The target is a type II toxin-antitoxin system RelE/ParE family toxin from Wolbachia.

Target sequence: MKKSGEKSYLVRCDRRVLKKHIPALPARIRPIIVDFIDNDLAIDPLSAGKKLHGEFEGYRRAGINTYRIIYSVDTAERTVDVVSAKHRQGVYKQSLKKTKKR

Starting nanobody, numbered sequentially along the chain: QVQLQESGGGLVQPGGSLRLSCAASGRIFSNDLMSWFRQAPGKEREFVATAYGSGTRTFYADSVQGRFTVSRDNAKNTVYLQMNSLKPEDTAVYYCAIEKAISDYGAVTYWGQGTQVTVSS

In silico complex, binder last:
């Protein structure tokens, strides 16, 4: 195991995630998701979730309970972009084209 | 599949302490929530505490914050609940739960059988 506990990635959230998705989370789950985004994704985003394929190519998915976090990782720039954090039923219906930056 | 076995319940006086343990069989990942719930007679089951990640991240119900400590030993697949400053209103059956995300579209919660905690003088 590499040095665990050190944040080496800058985590950024889409405005919709900050203003819509996170506030809509249930009170028990919200702090857990926020902590995952601020810590797990900043420390080791490649291990935190799995790669997605098809129309979500370039994104990764992590799950907590019935909720899913969709994000991309730039290992060269050491950044993580969180594009969704909501209930599993709705997370794959969002268009990600506008939030995907290359 | 996950099976859960709680231990450590019992009778204790107000102000006393108990330590509950819950050993899980099966594969537990760091993003699985290892949680404690409790149910008093005639009441609905309520959340008590959750540990997740490497075992250092914890969350508590307001009613137990500062008195209870949840911890997680990932090497042993075990979650603990240290209960201090116990009050009669803490009397309940305490249940261990593992809350897993099991696919893109699935989730499941596994429950233990429960262990009785009674706080009475």
């Amino acid at each position: 195991m590499k040095k665990s506990g050190e944040k080496s990635y800058l985590v950024r959230c889409d405005r919709r995630v900050l203003k819509k998705h996170i506030p809509a989370l249930p009170a028990r789950i919200r702090p857990i998701i926020v902590d995952f985004i601020d810590n797990d994704l900043a420390i080791d985003p490649l291990s935190a979730g799995k790669k997605l394929h098809g129309e979500f190519e370039g994104y990764r998915r992590a799950g907590i309970n019935t909720y899913r976090i969709i994000y991309s990782v730039d290992t060269a720039e050491r950044t993580v972009d969180v594009v969704s954090a909501k209930h599993r039923q709705g997370v794959y219906k969002q268009s990600l084209k506008k939030t995907k930056k290359r | 599949q996950v099976q859960l076995q709680e231990s450590g319940g019992g009778l204790v006086q107000p102000g006393g302490s108990l330590r509950l343990s819950c050993a899980a069989s099966g594969r537990i990942f760091s993003n699985d929530l290892m949680s404690w719930f409790r149910q008093a007679p005639g009441k609905e089951r309520e959340f008590v505490a959750t540990a997740y990640g490497s075992g250092t991240r914890t969350f508590y119900a307001d009613s137990v914050q500062g008195r209870f400590t949840v911890s997680r030993d990932n090497a042993k697949n075990t979650v603990y609940l240290q209960m201090n400053s116990l009050k009669p209103e803490d009397t309940a059956v305490y249940y261990c739960a593992i809350e897993k995300a099991i696919s893109d579209y699935g989730a499941v919660t596994y429950w233990g059988q429960g262990t009785q905690v009674t706080v009475s003088s």

All structures and outcomes here are predictions from computation, and none has been checked by experiment.

## Candidate 1: positions 52 and 100

Predicted binding affinity following Y52D and K100N turns out far lower, with no reliable placement on the target. In CDR2, Tyr52 lies against target Ile32 and Asp35 and hydrogen-bonds to Asp35 and the backbone of Ile32 and Phe36. Aspartate probably meets repulsion from Asp35 and nearby Asp40. Lys100 in CDR3 only grazes target Asn65, though its replacement may also contribute.

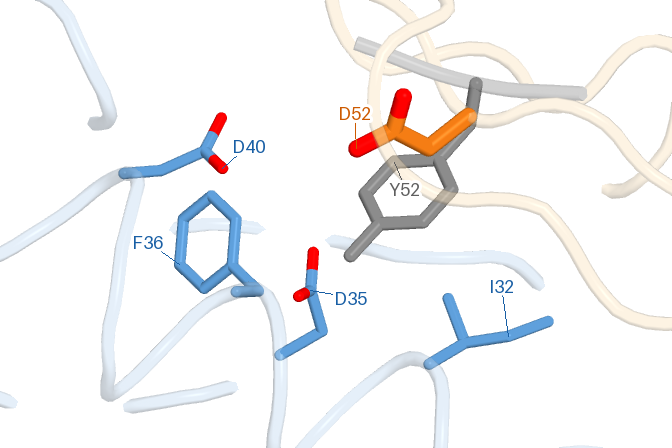
Y52D overlaid on the earlier pose near target Ile32, Asp35, Phe36 and Asp40, with the old side chain gray, the new one orange and target residues blue. Here and below, any dashes link polar atoms that lie close in one sampled model; the discussion ignores those that don't recur across predictions.

## Candidate 2: positions 52 and 59

Y52K with F59V is a large predicted gain for binding. Lys52 keeps the contact with target Ile32 and trades tyrosine's hydrogen bonds for salt bridges to Asp35 and Asp40, which binder Arg57 gives up. Val59, also in CDR2, retains phenylalanine's contacts with target Pro31 and Ile32 and exchanges Asp35 for Arg28. Charge pairing and a more compact side chain may both help. This becomes the current lead.

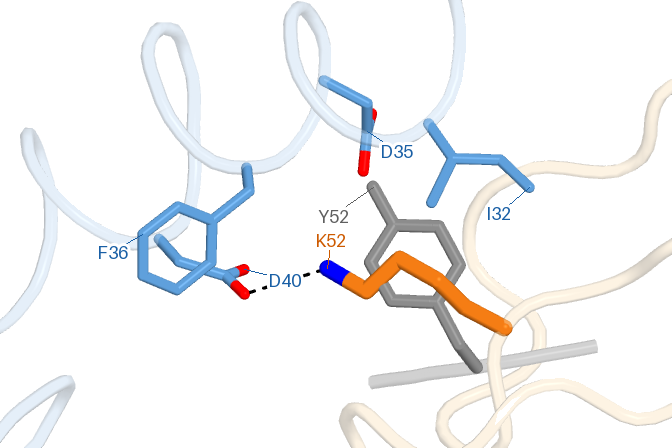
Y52K beside target Ile32, Asp35, Phe36 and Asp40.

## Candidate 3: positions 59 and 103

Against the current lead, V59I with S103Y likely loses heavily on predicted binding. Ile59 no longer touches target Arg28, and Tyr103 in CDR3 only brushes Arg68, where serine's backbone makes a hydrogen bond. The nanobody shifts, losing contacts through Leu33, Thr50 and Arg57. Extra bulk at either position could be responsible.

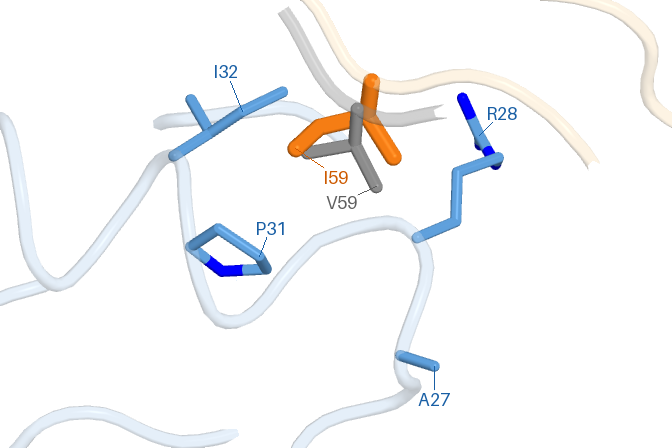
V59I beside target Ala27, Arg28, Pro31 and Ile32.

## Candidate 4: positions 103 and 107

Modelled affinity after S103W and A107N comes out much lower, and the complex is uncertain. In the lead's CDR3, Ser103 bonds through its backbone to target Arg68, while Ala107 rests against Thr66. Larger side chains may keep this loop from approaching so closely.

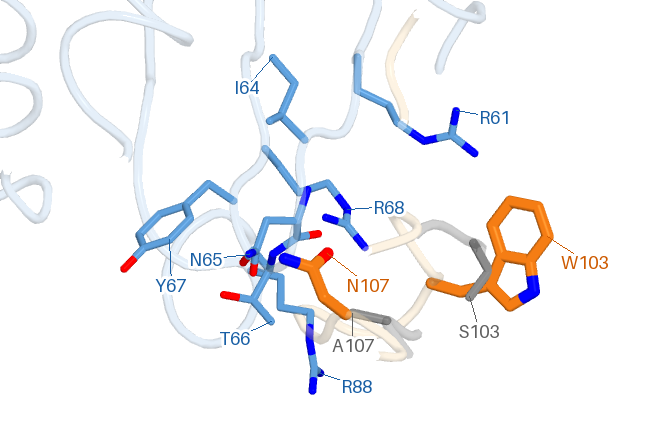
S103W and A107N overlaid on the earlier pose near target Thr66 and Arg68.

## Candidate 5: position 31

N31K is a large predicted loss for binding, leaving no dependable pose. Asn31 in CDR1 nestles against target Phe36 and Ile64. As the only substitution, lysine accounts for the result, perhaps because a long, charged side chain suits those hydrophobic neighbours poorly.

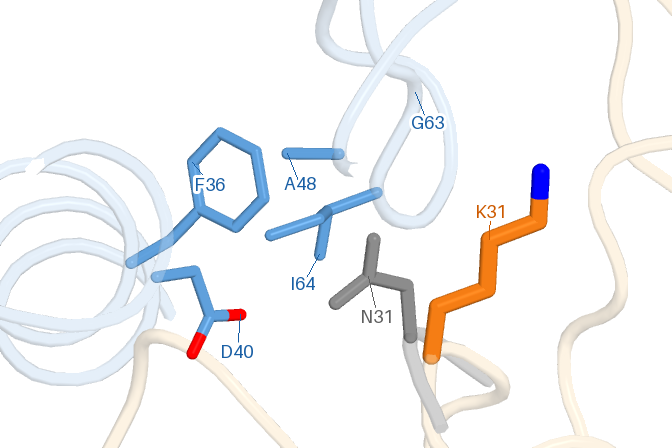
N31K overlaid on the earlier pose near target Phe36, Gly63 and Ile64.

## Candidate 6: positions 99 and 101

Compared with the current lead, E99R with A101E is expected to bind far more weakly, and its placement is unresolved. Glu99 in CDR3 forms a salt bridge with target Arg28 and a hydrogen bond with Asn65, so arginine would turn attraction into repulsion. Ala101 sits against target Gly63, where glutamate may lack room.

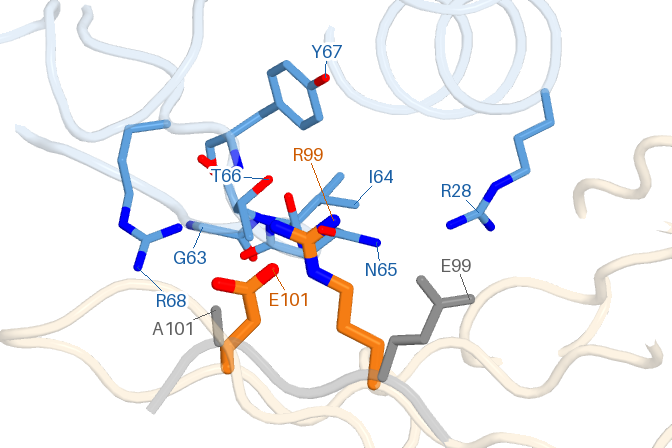
A101E and E99R overlaid on the earlier pose near target Arg28, Gly63 and Asn65.

## Candidate 7: positions 50 and 57

Computed affinity following T50R and R57S falls sharply, with no trustworthy complex. Thr50 in CDR2 hydrogen-bonds to target Arg28 and touches Ile32, so arginine would bring like charges together. Serine probably also covers less of target Pro31, Ile32 and Asp35 than Arg57 does.

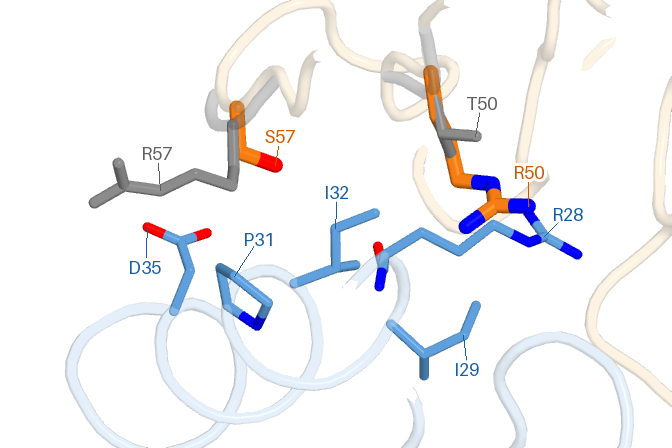
T50R and R57S overlaid on the earlier pose near target Arg28, Pro31, Ile32 and Asp35.

## Candidate 8: positions 50 and 57

T50S with R57Y is a major setback for predicted binding, and the pose is unreliable. Serine keeps a hydroxyl that could reach target Arg28 but lacks threonine's methyl, possibly thinning the contact with Ile32. Tyrosine's rigid ring may fit less readily than arginine along target Pro31, Ile32 and Asp35.

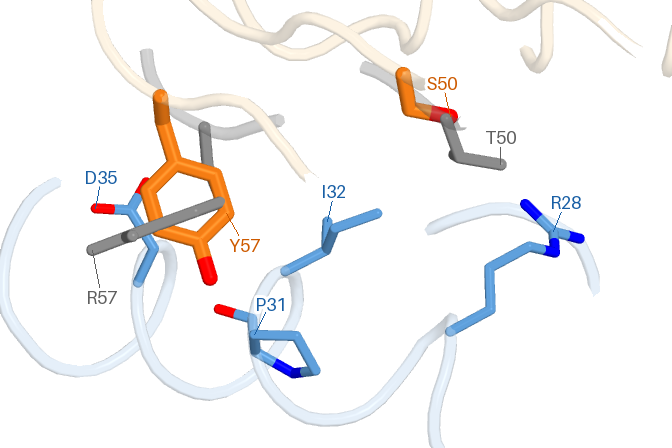
R57Y and T50S with target Arg28, Pro31, Ile32 and Asp35.

## Candidate 9: positions 35 and 105

Against the current lead, S35G with Y105A likely loses badly on modelled binding, without a settled pose. Binder Ser35 in CDR1 scarcely reaches target Arg28, and Tyr105 in CDR3 bonds to Arg88 through its backbone, which alanine retains. These contacts do not explain the loss; the side chains may support the nanobody's own shape.

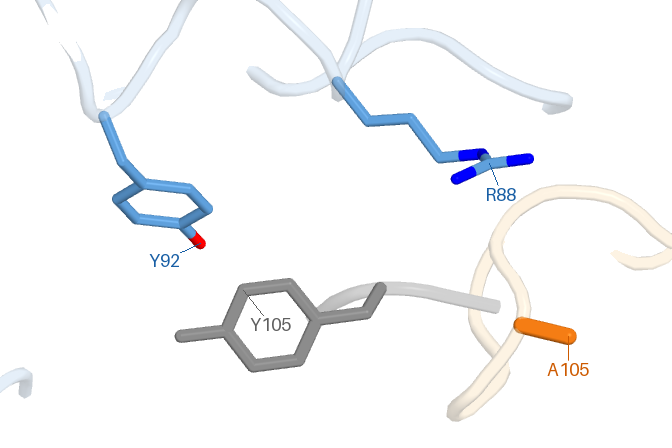
Y105A overlaid on the earlier pose near target Arg88 and Tyr92.

## Candidate 10: positions 31 and 100

Predicted affinity after N31Y and K100N turns out far lower, and no clear binding position emerges. Tyrosine might seem suited to target Phe36 and Ile64, but the space Asn31 occupies may be too small for a ring. Lys100 has no persistent target contact, although an indirect role remains possible.

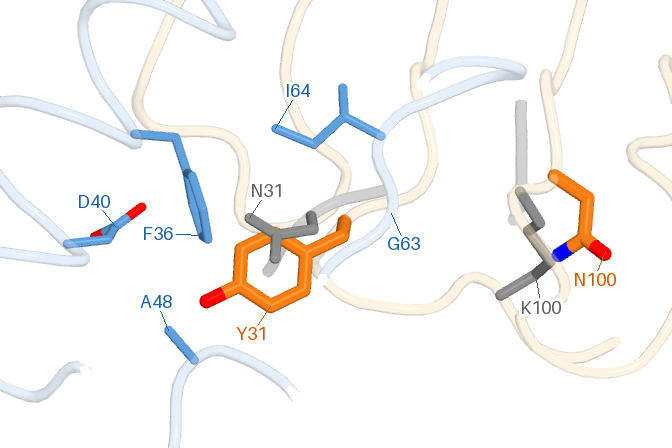
N31Y and K100N with target Phe36, Gly63 and Ile64.

## Candidate 11: positions 103 and 104

S103V with D104Y is a steep loss for computed binding, leaving the complex in doubt. Tyrosine cannot reproduce the salt bridge between Asp104 and target Arg61. Branched valine may also bend CDR3 away from the backbone hydrogen bond that Ser103 makes with target Arg68.

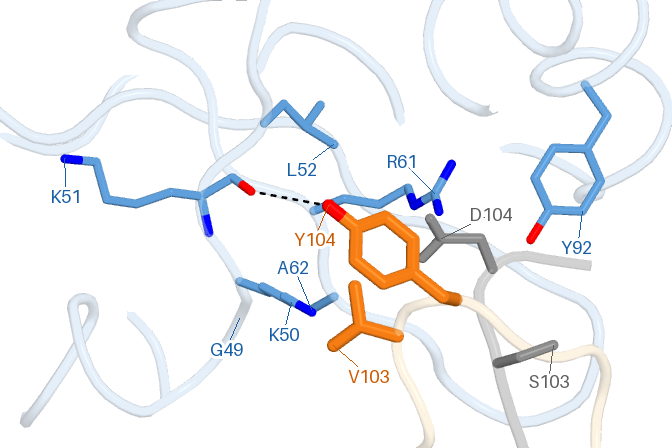
D104Y and S103V with target Lys51, Arg61 and Tyr92.

## Candidate 12: positions 57 and 99

Beside the current lead, R57L with E99H is expected to bind much less well and cannot be placed with confidence. Leucine could plausibly keep some of arginine's packing against target Pro31 and Ile32. The likelier cause is histidine, which lacks the negative charge that pairs Glu99 with target Arg28.

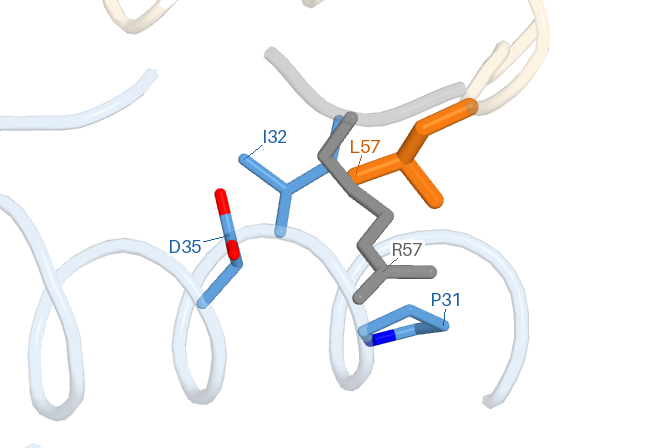
R57L with target Pro31, Ile32 and Asp35.

## Candidate 13: positions 52 and 57

Modelled affinity following K52R and R57P turns out higher. Arg52 keeps lysine's contact with target Ile32 and salt bridge to Asp40, but drops the bridge to Asp35. Pro57 touches target Ile32 and Asp35 while releasing Pro31. Binder Asn31, Thr50 and Thr56 also lose contacts, so the contacts do not explain the gain; proline may stiffen CDR2. The pair joins Val59 in the current lead.

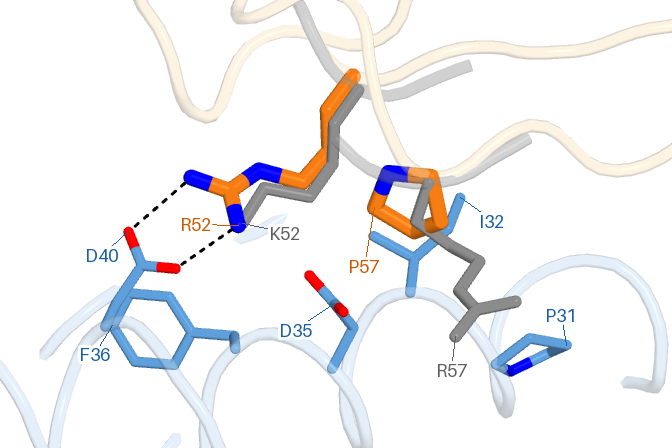
K52R and R57P beside target Pro31, Ile32, Asp35 and Asp40.

## Candidate 14: position 59

V59F is a predicted loss for binding. Phenylalanine keeps valine's contacts with target Arg28 and Pro31 and reaches Ala27, but lets go of Ile32. This single substitution suggests that compact valine fits the hydrophobic surface better, and Val59 stays.

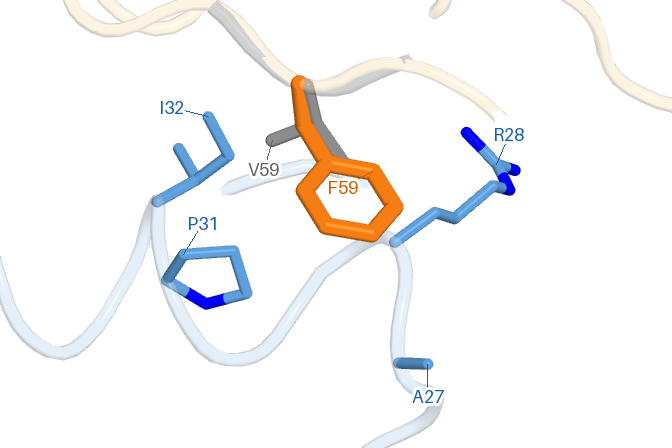
V59F beside target Ala27, Arg28, Pro31 and Ile32.

## Candidate 15: positions 105 and 107

Against the current lead, Y105M with A107F likely trails far behind on predicted binding, with no convincing pose. Phenylalanine may be too large where Ala107 meets target Thr66. Methionine could keep the backbone hydrogen bond from Tyr105 to target Arg88, but may support the loop differently.

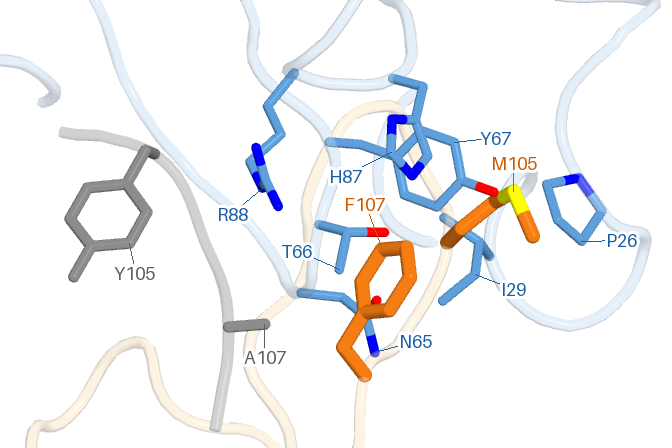
A107F and Y105M overlaid on the earlier pose near target Thr66 and Arg88.

## Candidate 16: positions 31 and 52

Computed affinity after N31T and R52N comes out much lower, and the placement is doubtful. Short, neutral asparagine cannot replace the salt bridge from Arg52 to target Asp40 and may not reach Ile32. Branched threonine could also disturb the fit of Asn31 against target Ile64.

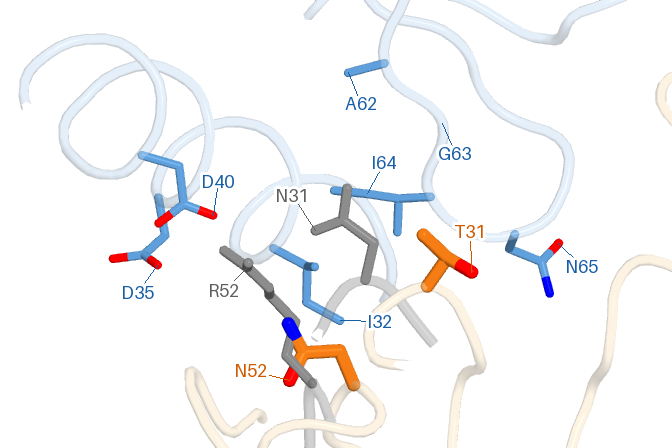
N31T and R52N with target Ile32, Asp40 and Ile64.

## Candidate 17: position 102

I102G is a predicted gain for binding. In CDR3, Ile102 makes a backbone hydrogen bond to target Arg68, which Gly102 only skims. However, the backbone of binder Ala101 now bonds to Arg68, and Asp104 gains a hydrogen bond to target Tyr92. Glycine's flexibility probably lets its neighbours settle more favorably. Gly102 is carried into the current lead.

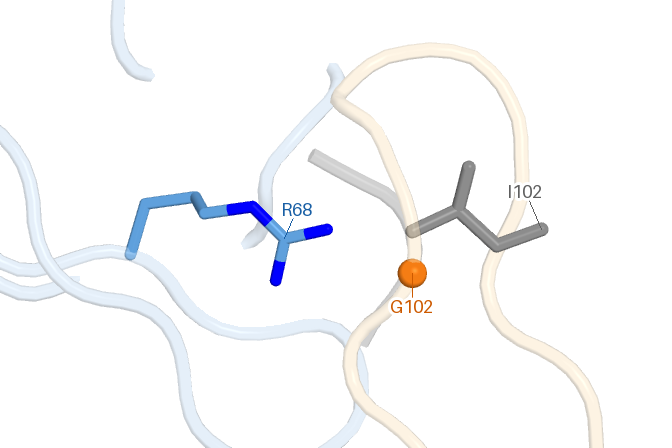
I102G beside target Arg68.

## Candidate 18: positions 52 and 59

Relative to the current lead, R52Y with V59F is expected to bind far more weakly, without a credible pose. Tyrosine forfeits the salt bridge to target Asp40, and phenylalanine alone has already proved less favorable than valine beside Arg28, Pro31 and Ile32. Both are starting residues, so their fit probably depends on the surroundings, which now include Pro57 and Gly102.

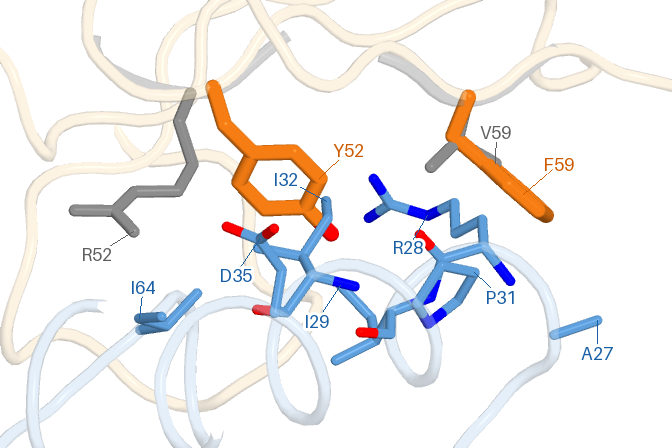
R52Y and V59F overlaid on the earlier pose near target Arg28, Pro31, Ile32 and Asp35.

## The resulting design

Candidate 17 is the best overall, carrying Y52R, R57P, F59V and I102G. It is predicted to bind far better than the starting nanobody, and its interface is modelled with confidence.

Its sequence is: QVQLQESGGGLVQPGGSLRLSCAASGRIFSNDLMSWFRQAPGKEREFVATARGSGTPTVYADSVQGRFTVSRDNAKNTVYLQMNSLKPEDTAVYYCAIEKAGSDYGAVTYWGQGTQVTVSS

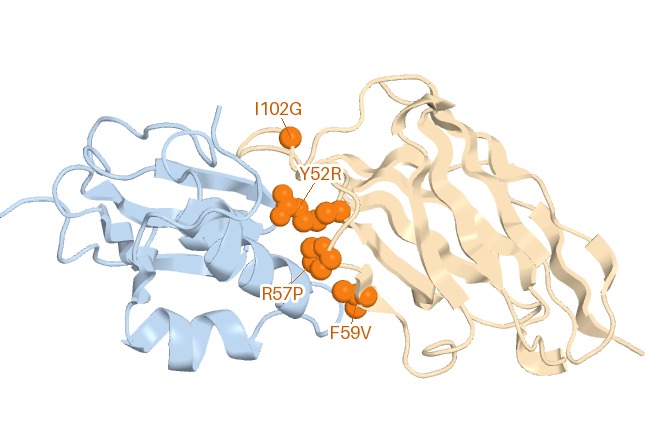
The whole final complex, with the target pale blue, the binder pale orange and side chains that differ from the start as orange spheres.

## What this target asks of a binder

Along the target helix bearing Pro31, Ile32, Asp35 and Asp40, the predictions favor a long, positive side chain at binder position 52 and compact valine at 59. Proline suits position 57 when paired with Arg52. Binder Leu33 covers target Ile32 and Ile64, Asn31 meets Gly63 and Ile64, and framework Phe47 lies against Arg28.

In CDR3, they favor acidic residues at 99 and 104, facing target Arg28 and Arg61. Small residues at 101, 102, 103 and 107 appear to let the loop approach target Gly63, Thr66 and Arg68, with backbone hydrogen bonds securing Arg68.

The predictions argue against lysine at 31, phenylalanine at 59, like charges facing each other and added bulk at the small CDR3 positions. The evidence is clearest for positions 31, 59 and 102, where substitutions are tried alone; the other preferences are inferred from contacts and paired changes.